Nanobody variants against propanoyl-CoA C-acyltransferase

Target, bacterial propanoyl-CoA C-acyltransferase: MTFQDINDRIATMAAQKGGLGVSFKFAFPEGIIVVKNDGTVTNENEEADCTISATVENFSKVMSGDLNPMMAVMTGKIKISGDMSVAMKLQNLL

Starting nanobody, numbered sequentially rather than by an antibody scheme: DVQLVESGGGLVQPGGSLRLSCAASGFTLRNAIAGWFRQAPGKEREFIGAISAASGTTFYAVSVKGRFTISRDNSKNTLYLQMNSLRPEDTAVYYCAAYIFDRSLGLAFVYYWGQGTLVTVSS

Predicted starting complex, target first:
Amino acid sequence: MTFQDINDRIATMAAQKGGLGVSFKFAFPEGIIVVKNDGTVTNENEEADCTISATVENFSKVMSGDLNPMMAVMTGKIKISGDMSVAMKLQNLL
Amino acid sequence: DVQLVESGGGLVQPGGSLRLSCAASGFTLRNAIAGWFRQAPGKEREFIGAISAASGTTFYAVSVKGRFTISRDNSKNTLYLQMNSLRPEDTAVYYCAAYIFDRSLGLAFVYYWGQGTLVTVSS
Repeated sequence: MTFQDINDRIATMAAQKGGLGVSFKFAFPEGIIVVKNDGTVTNENEEADCTISATVENFSKVMSGDLNPMMAVMTGKIKISGDMSVAMKLQNLL
Repeated sequence: DVQLVESGGGLVQPGGSLRLSCAASGFTLRNAIAGWFRQAPGKEREFIGAISAASGTTFYAVSVKGRFTISRDNSKNTLYLQMNSLRPEDTAVYYCAAYIFDRSLGLAFVYYWGQGTLVTVSS
């Protein structure tokens, strides 16, 4: 998957689910994806309640099921900043 | 002070079993993602498996799946690794690790590591 593929998928899921009451930032070397409280998406680097940092490759593997999220976190392939309870709401978006 | 202390390592014959413990202090294990790593001589550290916060969902690396089991006793604040059907290639120093969210610092998870316990599988 490319950055744009990830962005499109996140935007689609956010539109279908609406807002979660919290905001997420996905930070990649290629760019930024921010899902706002109301489910709208921007690529501007705005503040969010939870930031998830990864390469496009590693995040794509997590989305496809090729890399387990706990393994990814424990091995440093995905980094989380912010409240873990907020990060757990990511399941609802994906 | 956050501290993780592994115990239970030792010498075991191939096909044998061993149970490792990781006593945690300074935080509540139920609120952390925690797991086990190992490092054999001359090799990079290898992820073995982890247990999720709260729900207790486990995940295992392919190399140990079906032979190793991770569990947690919240009343003792202790993480366990049950190792069965041990092989010589399981010989390594085993490390407990935790990925802890600290709300007082507001923003980031911090990794903590134990000192390790040696497991030797040899006839």

All structures and effects described here were predicted, and none rests on a binding measurement.

Round 1. S52R/F101V ranked lower than the starting design, which remained the template. The changes put a long, positively charged side chain in the binder's CDR2 and replaced an aromatic ring in CDR3 with a small branched group. Neither design could be placed reliably on the target, so contacts offered no explanation.

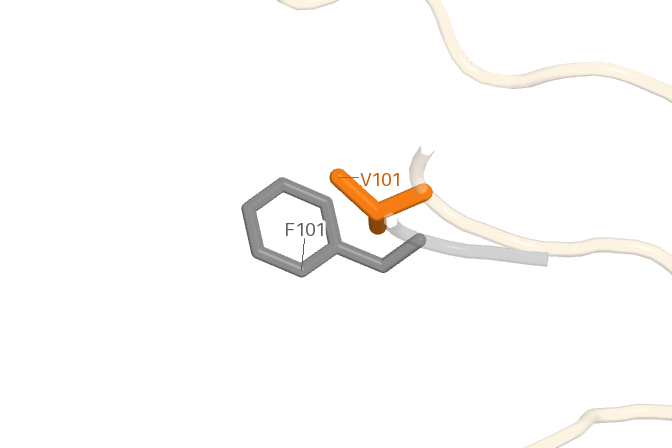
F101V with the old binder laid onto the new pose and no target residue near enough to draw; close-ups show old side chains in gray, new ones in orange and target residues in blue. The close-ups each come from a single predicted structure, whose polar contacts are dashed; the text follows the consensus of the predictions, so the two can differ.

Round 2. Y99T, in CDR3, gave a predicted loss and was dropped. The binding pose was uncertain both before and after the change. Threonine offers much less surface for packing than tyrosine, which may have mattered, but no particular contact could be blamed.

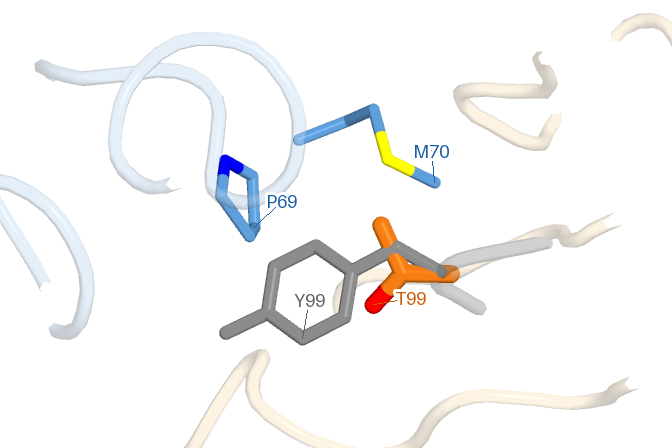
Y99T with the old binder laid onto the new pose, shown with target Pro69 and Met70.

Round 3. With S52W/F101T, predicted affinity rose sharply, and the variant became the template. A defined pose emerged, in which binder Trp52 lay against target Met70, Met84, Ala87 and Met88, while binder Thr101 only grazed target Gly82. Flexible methionine side chains fit well around a broad indole ring, so this helical patch plausibly suited tryptophan. The two changes came together, however, and removing Phe101 may also have contributed.

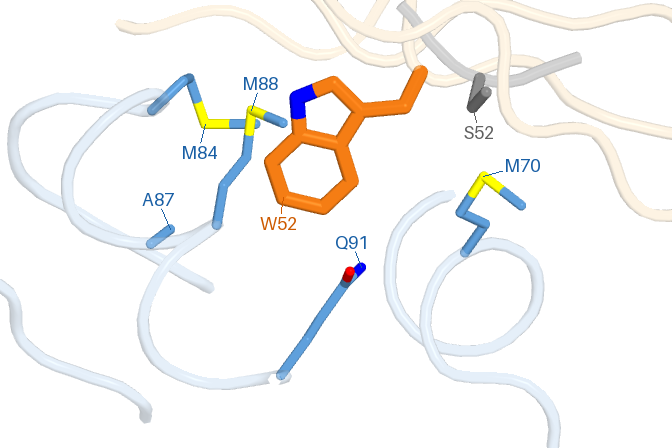
S52W with target Met70, Met84, Ala87, Met88 and Gln91.

Round 4. Y111H left predicted affinity about level, and the template kept Tyr111. This CDR3 tyrosine rested on target Val73 and Met74 and hydrogen-bonded to the backbone of Val73. Histidine gave up Val73 but still packed against Met74 and bonded to that residue's backbone instead. Either polar ring apparently served at this part of the helix.

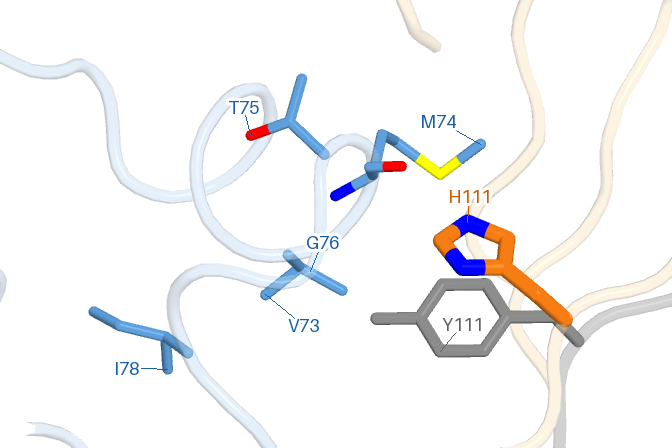
Y111H with target Val73, Met74, Thr75, Gly76 and Ile78.

Round 5. W52F/F59H ranked far lower than the template and was set aside. Binder Trp52 had covered target Met70, Met84, Ala87 and Met88, and its CDR2 neighbour Phe59 had leaned on target Asn68 and Met71. The variant had no dependable pose. A smaller ring at one position and a more polar ring at the other probably offered too little nonpolar surface, though their effects could not be separated.

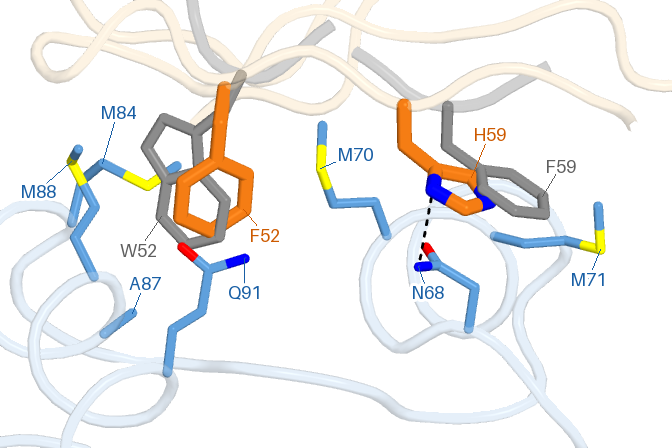
W52F/F59H with target Asn68, Met70, Met71, Met84, Ala87, Met88 and Gln91.

Round 6. F109S brought a predicted gain and was carried forward. In CDR3, Phe109 had packed against target Ile80, Ser81 and Met84. Serine exchanged that packing for a hydrogen bond to the backbone of Ile80, on a target strand, and binder Tyr99 gained contact with Met84. The strand seemed better served here by a small hydrogen-bonding residue than by a bulky ring.

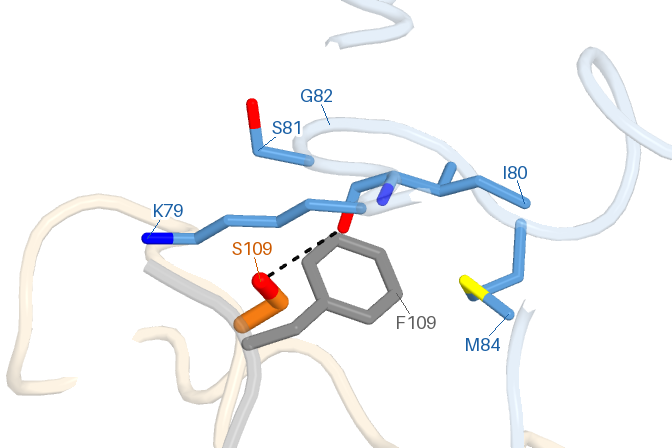
F109S with target Lys79, Ile80, Ser81, Gly82 and Met84.

Round 7. Predicted affinity fell steeply with F59L/S109K, and the template stood. Binder Leu59 retained the contacts with target Asn68 and Met71 and added Met70. Binder Lys109 lost the hydrogen bond to target Ile80 and found no stable partner, while binder Tyr99 came away from target Met84. The lost contacts pointed toward the lysine, but a cost from the leucine could not be excluded.

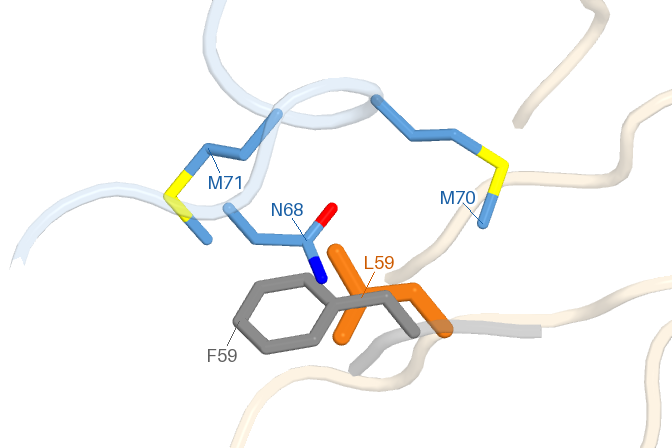
F59L with target Asn68, Met70 and Met71.

Round 8. W52Y/Y111W produced a large predicted loss and was not kept. In the template, binder Trp52 sat on the methionine-rich patch, and binder Tyr111 engaged target Val73 and Met74. With the two rings swapped, the binder could no longer be positioned with confidence. Tyrosine may have been too small or polar for the patch, or tryptophan too bulky beside Val73, or both.

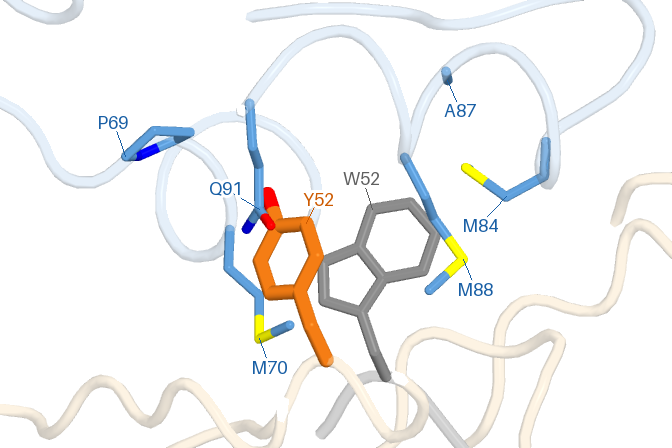
W52Y with target Pro69, Met70, Met84, Ala87, Met88 and Gln91.

Round 9. A50R/I51V, both in CDR2, ranked far lower, leaving the template as it was. Binder Ala50 had only brushed target Met70 and Met74, and binder Ile51 had made similarly faint contact with Met70. The variant's pose was unresolved. A long, charged arginine beside two methionines was a plausible cause, although it was not tested apart from the valine.

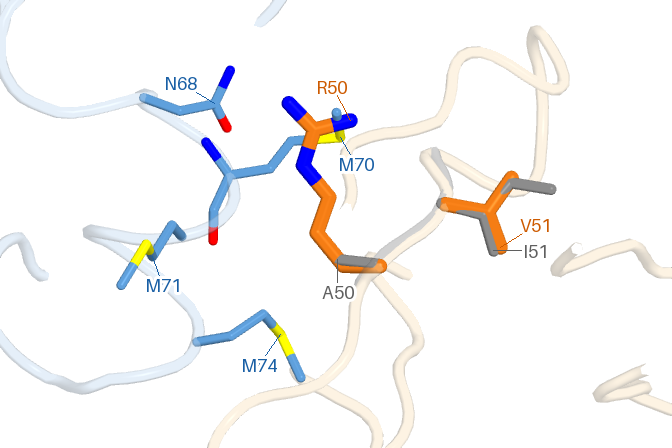
A50R/I51V with the variant laid onto the earlier design's pose, shown with target Asn68, Met70, Met71 and Met74.

Round 10. For W52I/F59N, predicted affinity fell a long way, and neither change was retained. Of the four target residues under binder Trp52, isoleucine reached only Met70, losing Met84, Ala87 and Met88. Binder Asn59 kept target Asn68 but lost Met71. Both positions thus surrendered nonpolar contacts, suggesting that the binder depended on broad coverage of these helices.

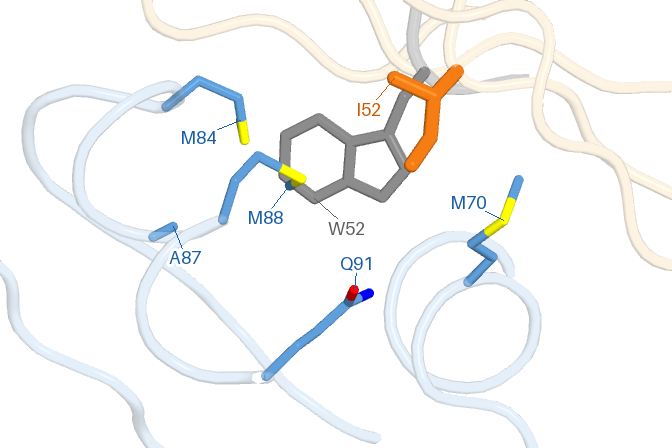
W52I with target Met70, Met84, Ala87, Met88 and Gln91.

Round 11. A108P ranked about the same as the template and was not adopted. Neither alanine nor proline at this CDR3 position made a lasting contact with the target, which probably explained the tolerance. Binder Tyr111 picked up a hydrogen bond to the backbone of target Gly76, without an evident predicted benefit.

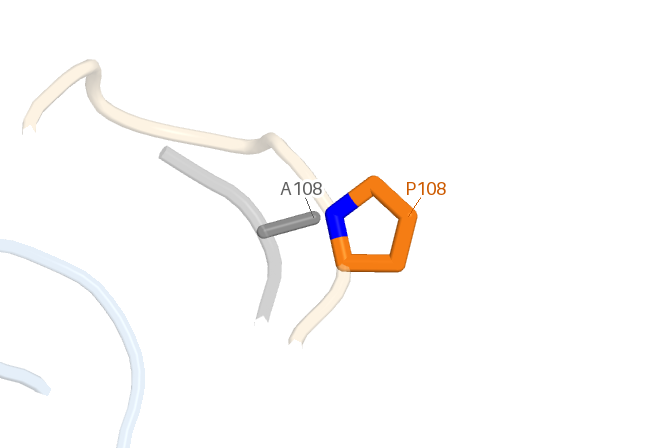
A108P, with no target residue close enough to be drawn.

Round 12. A predicted loss followed F59M/A97G, so the template was unchanged. Binder Met59 touched target Asn68 and Met71, as phenylalanine had, and also Met70. In CDR3, Gly97 stayed at the fringe of target Met74, like the alanine before it, and binder Tyr99 lost its packing against target Met84. Both changes added flexibility, which may have outweighed the extra contact, but the contacts alone did not settle the cause.

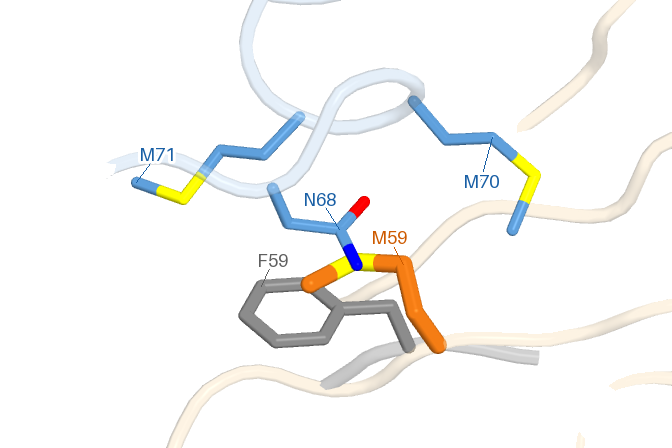
F59M with target Asn68, Met70 and Met71.

Round 13. A50V made no clear difference to predicted affinity, and Ala50 stayed. Valine turned alanine's glancing contacts with target Met70 and Met74 into full packing, and binder Thr57 also settled against Met70. In exchange, binder Phe47 lost target Met74 and binder Tyr99 lost target Met84. The added bulk appeared to redistribute the packing without improving it.

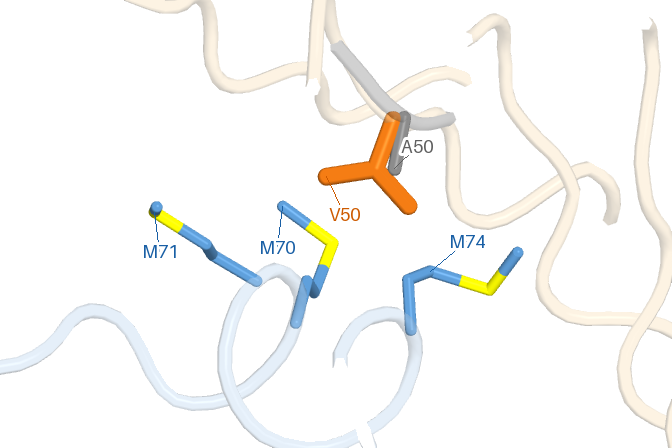
A50V with target Met70, Met71 and Met74.

Round 14. Y99M/L107G ranked higher and became the template. Binder Met99 preserved tyrosine's packing against target Val73, Ile80 and Met84, though not its hydrogen bond to the Ile80 backbone. Binder Gly107 kept leucine's main-chain hydrogen bond with target Gly82. Elsewhere, binder Phe37 met target Thr75, binder Trp52 reached target Gln91, and binder Ser109 added a main-chain bond with Ile80. A pliable methionine and a less crowded CDR3 may together have let the binder seat more closely, but neither change could be credited alone.

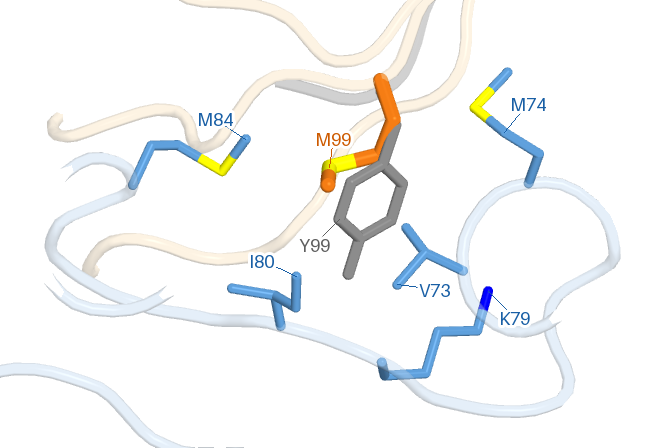
Y99M with target Val73, Met74, Lys79, Ile80 and Met84.

Round 15. N31Y/G107P gave a large predicted loss and was discarded. In CDR1, position 31 only skimmed target Met84, whether as asparagine or tyrosine. Binder Pro107 lost the main-chain hydrogen bond with target Gly82, keeping just faint contact with it and Ser81, and binder Trp52 lost target Ala87. Proline lacks an amide hydrogen and restricts the backbone, which made it the likelier cause, although it was not tested alone.

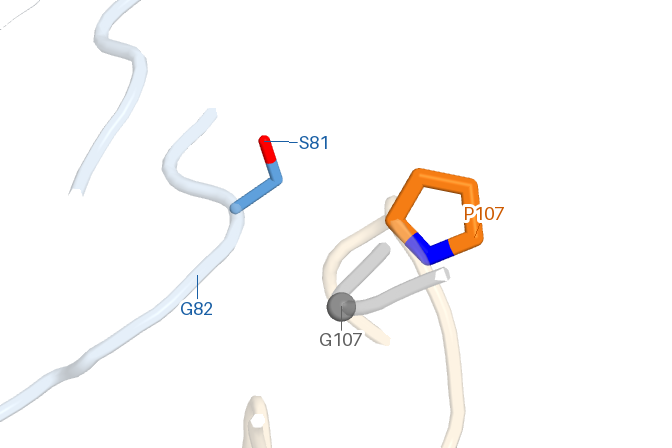
G107P with target Ser81 and Gly82.

Round 16. With S109T, predicted affinity fell sharply, and the template kept Ser109. Threonine still hydrogen-bonded to the backbone of target Ile80, but the bond between the two main chains disappeared. Binder Thr101 also lost its packing against Ile80, and binder Trp52 lost target Gln91. Since this was a lone change, the extra methyl group appeared sufficient to disturb the fit along the strand.

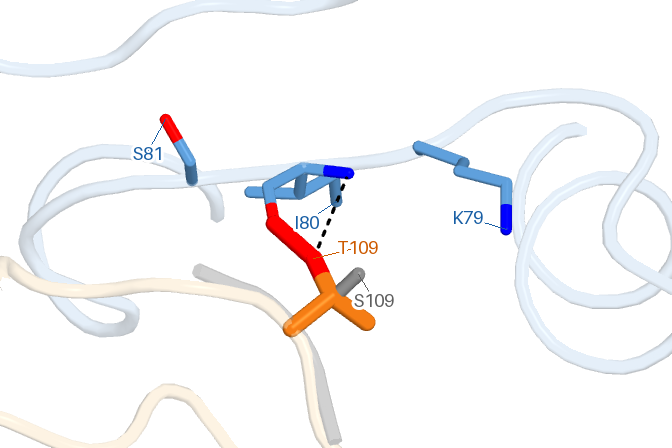
S109T with target Lys79, Ile80 and Ser81.

Round 17. T57N ranked level with the template and was not taken up. In CDR2, Thr57 had made only marginal contact with target Met70, and asparagine lightly touched both Met70 and Gln91. The position seemed peripheral enough to accept either small polar side chain.

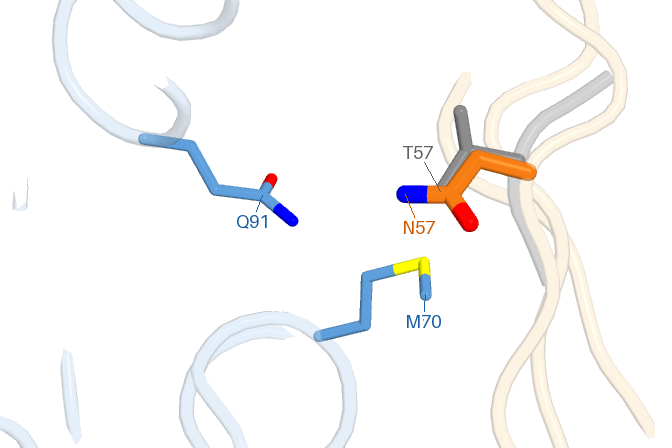
T57N with target Met70 and Gln91.

The best design overall was the template from round 14, carrying S52W/Y99M/F101T/L107G/F109S. It ranked far higher than the starting design, and its interface was predicted with confidence.

Final design: DVQLVESGGGLVQPGGSLRLSCAASGFTLRNAIAGWFRQAPGKEREFIGAIWAASGTTFYAVSVKGRFTISRDNSKNTLYLQMNSLRPEDTAVYYCAAMITDRSLGGASVYYWGQGTLVTVSS

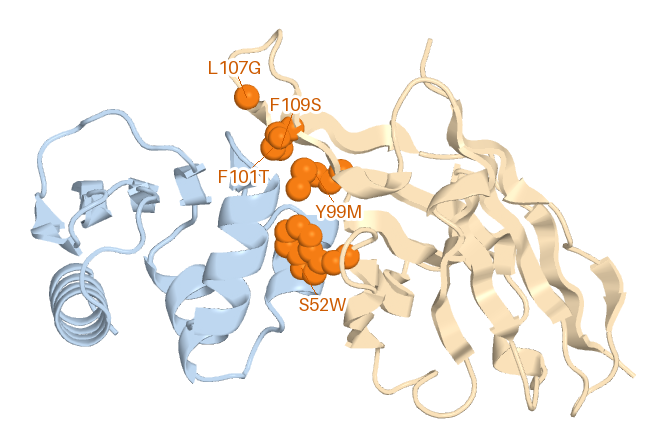
The whole final complex, with the target in pale blue, the binder in pale orange and the side chains that differ from the start as orange spheres.

Against this target, the predictions favored broad nonpolar coverage of the methionine-rich helices. Binder Trp52 spanned target Met70, Met84, Ala87, Met88 and Gln91, with a hydrogen bond to Gln91, while binder Phe59 covered target Asn68 and Met71. Every variant that replaced either ring ranked lower, though each carried two changes. Binder Ile33 and the framework residues Phe37 and Phe47, none of them varied, surrounded target Met74. Binder Met99 supplied a flexible nonpolar link between target Val73, Ile80 and Met84, and binder position 111 accepted either tyrosine or histidine as a hydrogen-bonding ring.

Along target Ile80 to Gly82, the predictions favored small CDR3 residues that could bond to the backbone: Ser109 with Ile80, and Gly107 and Thr101 with Gly82. At binder position 109, they argued directly against phenylalanine and even threonine. On the weaker evidence of paired changes, they also discouraged lysine at 109, proline at 107 and arginine at 50. The changes tried at binder positions 57 and 108, and valine at 50, were tolerated but were not expected to enhance affinity.